Researcher: The target is a bacterial antibiotic biosynthesis monooxygenase: MDIYHVWCNLKPGVDDTEFADSAHAYLQHLCEEGSLANYRLTRRKLGLGHPNLPEWNILLEFEDMTQMDQAFSSVASRADPVESFHYAVNSKVQDVFFALYRDFPDAFRERGEERF

The starting antibody Fv, numbered sequentially along each chain, is: VH: EVQLLESGGGLVQPGGSLRLSCAASGFTFSSFRMSWVRQAPGKGLEWVSSIWGDGIDTYYADSVKGRFTISRDNSKNTLYLQMNSLRAEDTAVYYCARHPYLYGSSSEREAVWGQGTTVTVSS VL: QAVLTQPASLSASPGASASLTCTLRSGIRVSYYIIYWYQQKPGSPPQYLLRYKSDSNKQQGSGVPSRFSGSKDASANAGILLISGLQSEDEADYYCMIVHNDSWVFGGGTKLTVL

Predicted starting complex, target first:
Amino acid sequence: MDIYHVWCNLKPGVDDTEFADSAHAYLQHLCEEGSLANYRLTRRKLGLGHPNLPEWNILLEFEDMTQMDQAFSSVASRADPVESFHYAVNSKVQDVFFALYRDFPDAFRERGEERF
Amino acid sequence: EVQLLESGGGLVQPGGSLRLSCAASGFTFSSFRMSWVRQAPGKGLEWVSSIWGDGIDTYYADSVKGRFTISRDNSKNTLYLQMNSLRAEDTAVYYCARHPYLYGSSSEREAVWGQGTTVTVSS
Amino acid sequence: QAVLTQPASLSASPGASASLTCTLRSGIRVSYYIIYWYQQKPGSPPQYLLRYKSDSNKQQGSGVPSRFSGSKDASANAGILLISGLQSEDEADYYCMIVHNDSWVFGGGTKLTVL
Repeated sequence: MDIYHVWCNLKPGVDDTEFADSAHAYLQHLCEEGSLANYRLTRRKLGLGHPNLPEWNILLEFEDMTQMDQAFSSVASRADPVESFHYAVNSKVQDVFFALYRDFPDAFRERGEERF
Repeated sequence: EVQLLESGGGLVQPGGSLRLSCAASGFTFSSFRMSWVRQAPGKGLEWVSSIWGDGIDTYYADSVKGRFTISRDNSKNTLYLQMNSLRAEDTAVYYCARHPYLYGSSSEREAVWGQGTTVTVSS
Repeated sequence: QAVLTQPASLSASPGASASLTCTLRSGIRVSYYIIYWYQQKPGSPPQYLLRYKSDSNKQQGSGVPSRFSGSKDASANAGILLISGLQSEDEADYYCMIVHNDSWVFGGGTKLTVL
């Protein structure tokens, strides 16, 4: 599983439940279209954690890099209504950054006597 | 209890117009993607159109683009389908359907269908 | 080619199992999609049965007996609806559906006969 982490804060004045509904609608649509395996929408609890971490963390799970490449191609289409879903979420957030992770162990490092 | 009730079907001549309504109750209507699905006599299910919760994003089957308009009034919990330039091929039972909200409560994660309203296009 | 292909009919005996297939066309991978399943009895609207993405991402419709289950056959590029312990009331039309290109795409439906 390849896991894309998104961190973000809401823009001033954005309602958190309105943002969550927009994010769930968009991400559910990606799952249904076969562009995303699963996702989690999570919010920082009790202010715990590194002070530079934004309030929201969204985990995007892809079965493989092929699915992720298709998802990015679909989002990049200027003639596709999917772009308006992306805007409906992106217009509500600020301080956005991303990192790609993957499940461990993986094909390059397996359990057993031989390590990759 | 979640309910969807379609109305506005009837007999209409080719080239005519008809407006279908779907009254929704028992759930937060504005949170849900809604669709129209039709079934011609003796045939399978055919998706017609979808509209997202805020009423902005709309989608249409190629067979109805330019002739049908989906809309919703969230203050009245009502979904609409305006059908113009009707053809004999549009003869069907028209169903209103609520798309599941997969990250909602257990009742919200289910697809829900109305009972349907019949449209007959005949001279 | 149709996006989803279902056999037009299937027959099975009471108490047996029926395996209803929903095959995706070449170029789209069943592993990526949520497969929705609906039952329709004569004179009635469709009823939601279940959806299946994976064993960790599936949902049974409210009131749908546990003898109905979803799965996938990746080698056949197909979604599967399994009905075990067939009863006469399971005689119906069965439709699969995916969301594809912002559209709901239905299969042609399978008429299940319980003999």

Modeller: All structures and changes in binding here are computed predictions, not measurements.

Researcher: What do heavy D57T in CDR-H2 and light Y32G and Y33R in CDR-L1 do together?

Modeller: The design ranks about level with the start, which remains the parent sequence. Heavy T57 gains packing on target H86, while light G32 gives up tyrosine's packing and its hydrogen bonds to target D64 and Q67. Light R33 keeps a hydrogen bond to the target E33 backbone. Gains and losses may cancel.

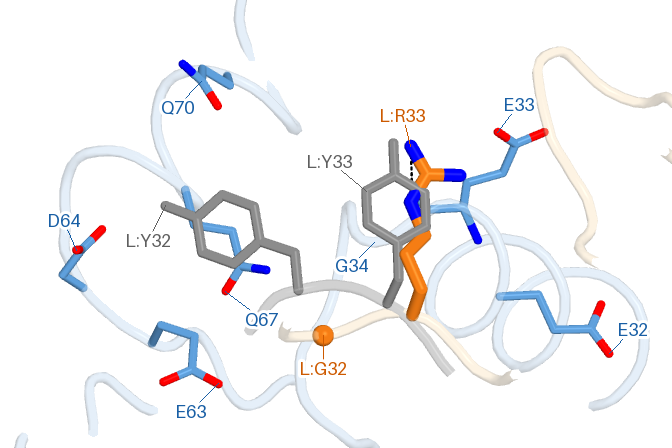
Light Y32G and Y33R, with old side chains gray, new ones orange, and target residues including E33, E63 and D64 blue. Throughout, dashed lines are the polar contacts of just the one model drawn; a bond that most other predictions lack is treated as absent in the text.

Researcher: And light Y32N alone?

Modeller: It ranks worse, so tyrosine stays. That side chain lies against target G34, E63 and Q67 and hydrogen-bonds to D64 and the Q67 backbone. Asparagine may be too short to replace it, but its placement is too uncertain to say.

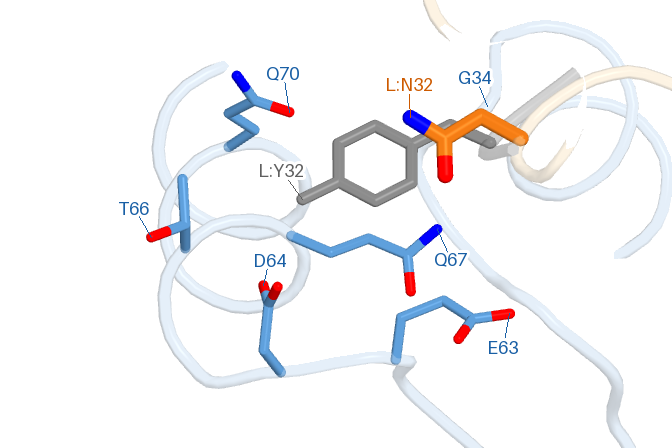
Light Y32N beside target G34, E63, D64 and Q67.

Researcher: What about light Y33R by itself?

Modeller: Predicted affinity is higher, and this becomes the parent sequence. Like tyrosine, arginine packs against target E33 and bonds to its backbone, though it loses the packing on G34. Its positive charge probably suits this acidic patch, even without a salt bridge. Elsewhere, hydrogen bonds appear from heavy S31 to target D21 and from heavy Y103 to the target Y39 backbone.

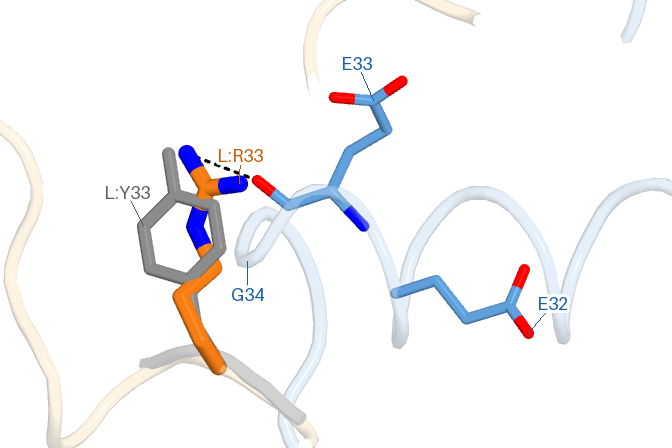
Light Y33R beside target E32, E33 and G34.

Researcher: How does heavy H99F in CDR-H3 fare with light R33Q and, in CDR-L3, light D102G?

Modeller: The modelled interaction gets much weaker, and all three are dropped. Phenylalanine cannot make heavy H99's hydrogen bond to target E32 and only grazes that residue. Light Q33 keeps the backbone bond to target E33 but loses the packing, and light G102 loses contact with target H29 and P81. Depriving target E32 of a polar partner is a plausible cause, though no edit is isolated.

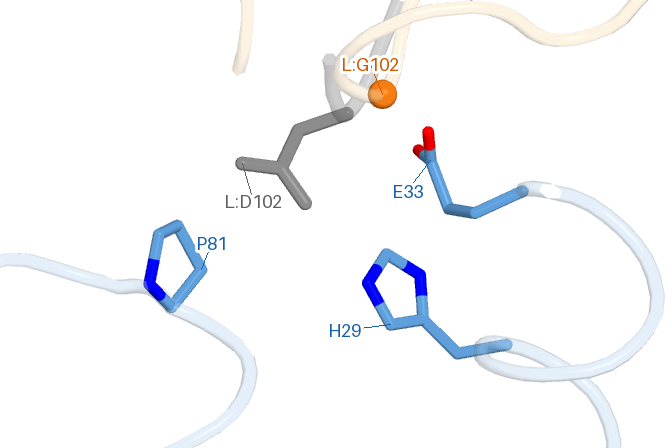
Light D102G near target H29, E33 and P81.

Researcher: What does light K53R in CDR-L2 do?

Modeller: Predicted affinity is essentially unchanged, so lysine stays. Both residues rest against target A37 and form a salt bridge with E63. Arginine adds a hydrogen bond to the target A37 backbone, without evident benefit.

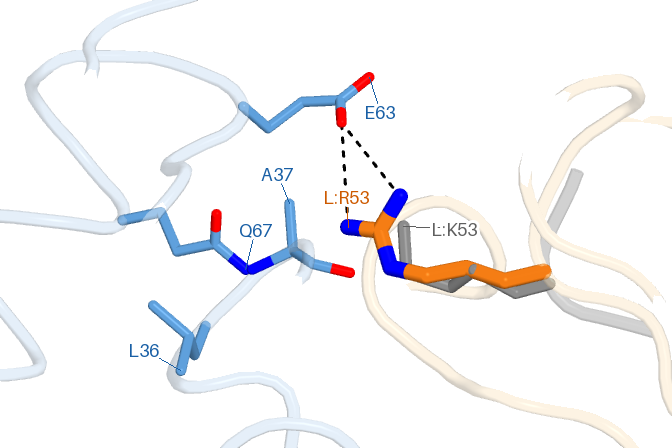
Light K53R alongside target L36, A37 and E63.

Researcher: And light V99Y in CDR-L3?

Modeller: It ranks far worse than the parent sequence and is discarded. Tyrosine packs against target E32 as valine does, but heavy H99 loses both its hydrogen bond and its packing there. The larger ring seems to crowd the histidine away from their shared partner, so an edit can keep its own contact while spoiling another.

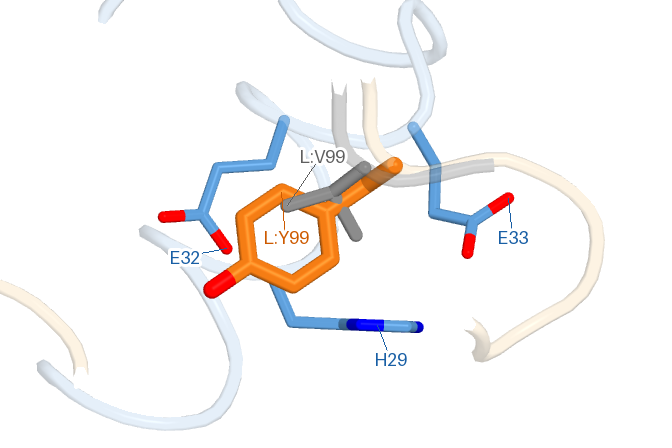
Light V99Y with target H29, E32 and E33.

Researcher: What happens with heavy R33H in CDR-H1, heavy H99D, and light I34R in CDR-L1?

Modeller: Predicted affinity is much lower, and the parent sequence stands. Target E32 loses its salt bridge with heavy R33, its hydrogen bond from heavy H99 and its packing with light I34. Heavy H33 instead leans on target A25, and light R34 bonds to the backbones of target C31 and A37. These contacts apparently cannot replace those around E32, whose charge may also repel heavy D99.

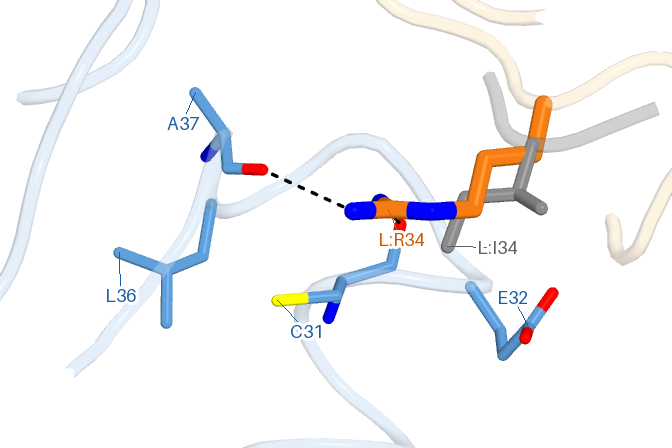
Light I34R among target C31, E32, L36 and A37.

Researcher: How about heavy Y101R in CDR-H3 with light N101S and D102I in CDR-L3?

Modeller: The ranking hardly moves, and none is kept. Heavy 101 only skims the target with either side chain. Both light positions lose their backbone hydrogen bonds to target E33, and light I102 packs against target H29 instead of bonding to it. Removing an aspartate close to target E33 may relieve enough repulsion to offset the losses.

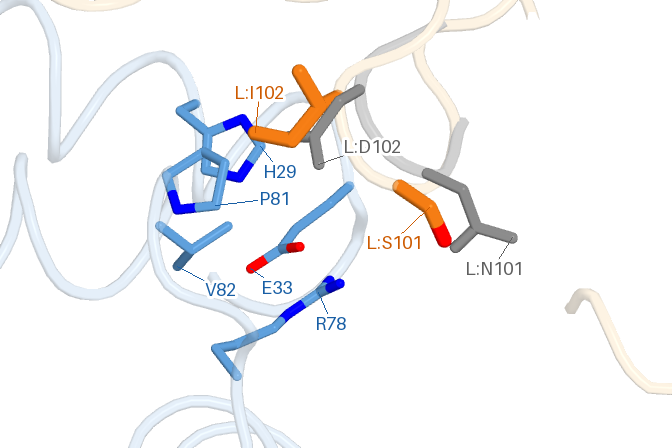
Light D102I and N101S near target H29, E33 and P81.

Researcher: What comes of heavy Y101L with light Y32R and D102G?

Modeller: The modelled interaction gets stronger, and all three enter the parent sequence. Light R32 trades tyrosine's hydrogen bonds for salt bridges with target E63 and D64, still packing against Q67. Light G102 gives up the bond to target H29 but keeps its backbone bond to E33, now without a like charge nearby. Heavy L101 remains peripheral, while heavy W52 and D57 gain contacts with target H86. Better charge matching is a reasonable explanation, but the credit cannot be divided.

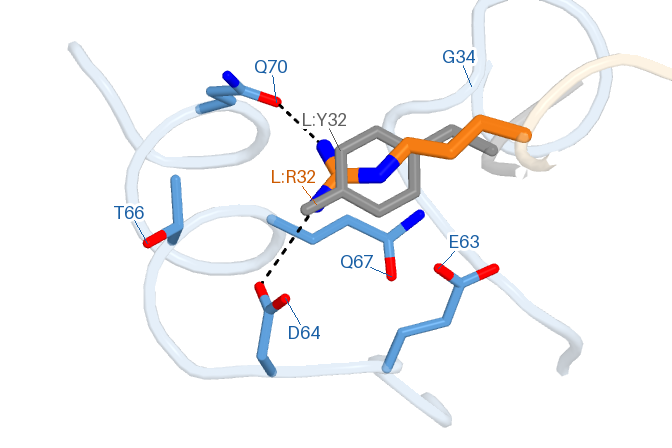
Light Y32R beside target E63, D64 and Q67.

Researcher: And heavy S31H in CDR-H1, heavy Y59S in CDR-H2, and light K53I?

Modeller: That design ranks worse and is set aside. Heavy H31 keeps the hydrogen bond to target D21 and adds packing, heavy S59 loses a faint contact with target H29, and light I53 loses the bond to target A37 and the salt bridge with E63. Heavy W52 also shifts off target A25, Y26 and H29 and picks up F85. Losing that helix packing may matter, but which edit causes it is unclear.

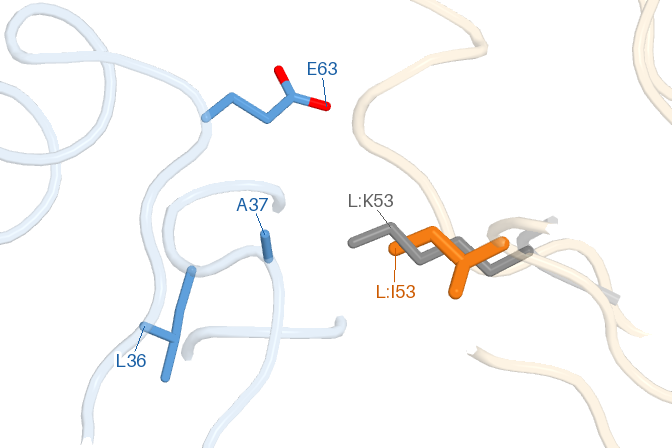
Light K53I near target L36, A37 and E63.

Researcher: What is the effect of light R33L?

Modeller: Predicted affinity is lower, so arginine stays. Leucine's side chain cannot hydrogen-bond to the target E33 backbone and only brushes E32 through G34. Light I34 also loses its packing on target C31, and light K53 its salt bridge with target E63. This acidic patch appears to favor a long, positive hydrogen-bond donor.

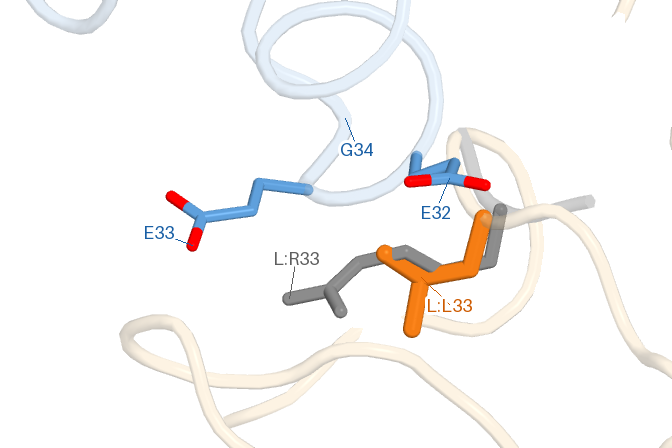
Light R33L with target E32, E33 and G34.

Researcher: How does light R32Q compare?

Modeller: It ranks about the same, and the parent sequence keeps arginine. Glutamine loses the salt bridges with target E63 and D64 and makes only glancing contacts. The contacts do not explain this tolerance, which cautions against crediting those bridges for the earlier gain.

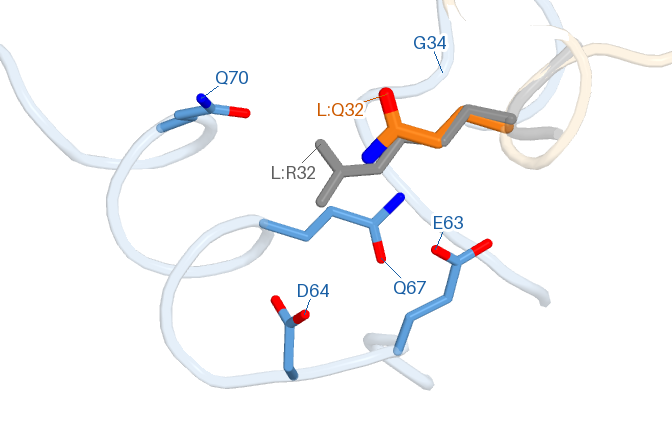
Light R32Q near target G34, E63, D64 and Q67.

Researcher: What about heavy W52Y in CDR-H2?

Modeller: The modelled interaction holds steady, and tryptophan is retained. It spans target A25, Y26, H29 and H86, whereas tyrosine covers A25 and F85. Heavy D57 and Y59 find new contacts among target P81, S84 and F85, which may compensate for the smaller ring.

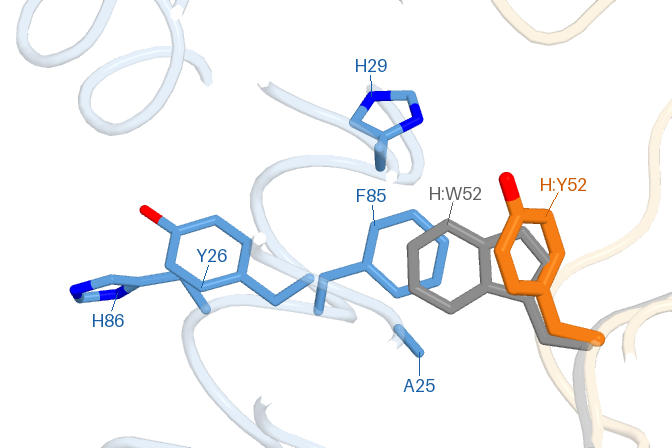
Heavy W52Y among target A25, Y26, H29, F85 and H86.

Researcher: And light K53F?

Modeller: There is no real change in predicted affinity, so the edit is not kept. Phenylalanine replaces the salt bridge with target E63 and the bond to the A37 backbone with packing against A37. A positive charge therefore seems optional here, and its loss alone is unlikely to explain the design containing light K53I.

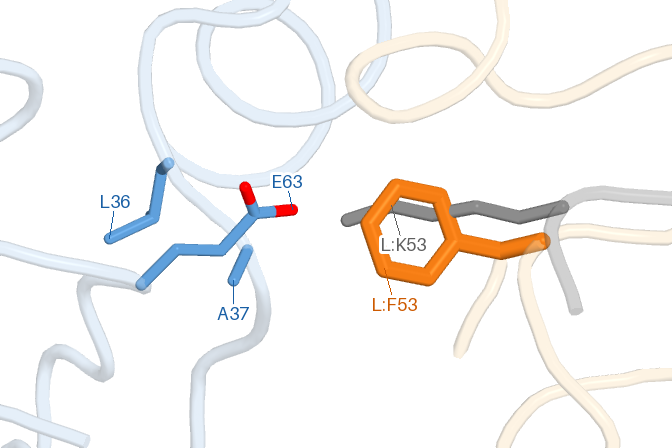
Light K53F beside target L36, A37 and E63.

Researcher: What does heavy Y103I in CDR-H3 do?

Modeller: It ranks roughly even with the parent sequence, which stays as it is. Isoleucine loses the hydrogen bonds to target N38 and the Y39 backbone, but still packs against Y39 and adds H24. Nonpolar contact may make up the difference.

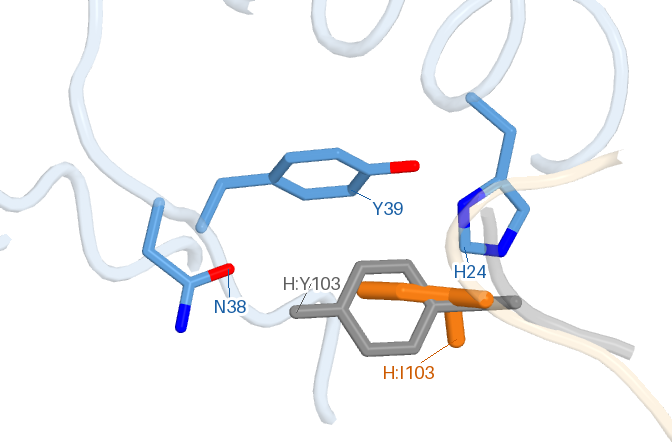
Heavy Y103I with target H24, N38 and Y39.

Researcher: Which design is best overall?

Modeller: The one carrying heavy Y101L and light Y32R, Y33R and D102G. It ranks far better than the start, with moderate confidence in its predicted interface: VH: EVQLLESGGGLVQPGGSLRLSCAASGFTFSSFRMSWVRQAPGKGLEWVSSIWGDGIDTYYADSVKGRFTISRDNSKNTLYLQMNSLRAEDTAVYYCARHPLLYGSSSEREAVWGQGTTVTVSS VL: QAVLTQPASLSASPGASASLTCTLRSGIRVSRRIIYWYQQKPGSPPQYLLRYKSDSNKQQGSGVPSRFSGSKDASANAGILLISGLQSEDEADYYCMIVHNGSWVFGGGTKLTVL

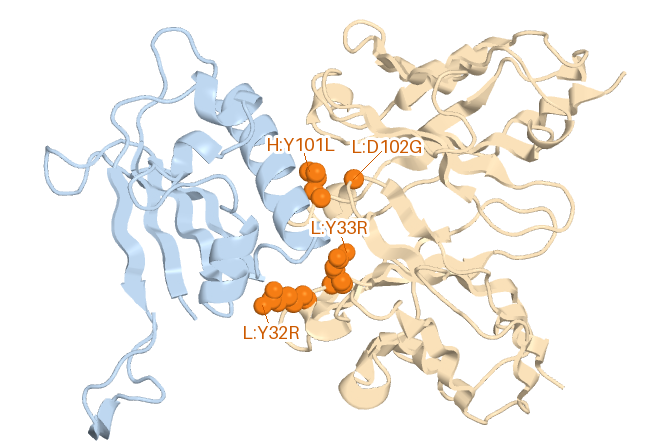
The whole final complex, with the target pale blue, the binder pale orange, and side chains that differ from the start as orange spheres.

Researcher: What does this target want from a binder?

Modeller: The predictions favor keeping target E32 surrounded: a positive heavy R33, hydrogen-bond donors at heavy H99 and light Y36, and compact nonpolar packing from light I34 and V99. Every design that ranks far worse disturbs this group, so avoid extra bulk at light 99 and be wary of nonpolar or acidic residues at heavy 99. Heavy P100 and L102 add backbone bonds to target Q28, though neither is varied.

The clearest single gain is arginine at light 33, against target E33, where leucine does worse. At light 32 the predictions accept arginine or glutamine but disfavor asparagine, and an uncharged light 102 may help. Heavy 52 accepts tryptophan or tyrosine, heavy 103 tyrosine or isoleucine, and light 53 lysine, arginine or phenylalanine. Overall, the predictions favor positive charge beside target E33, with the contacts around E32 left intact.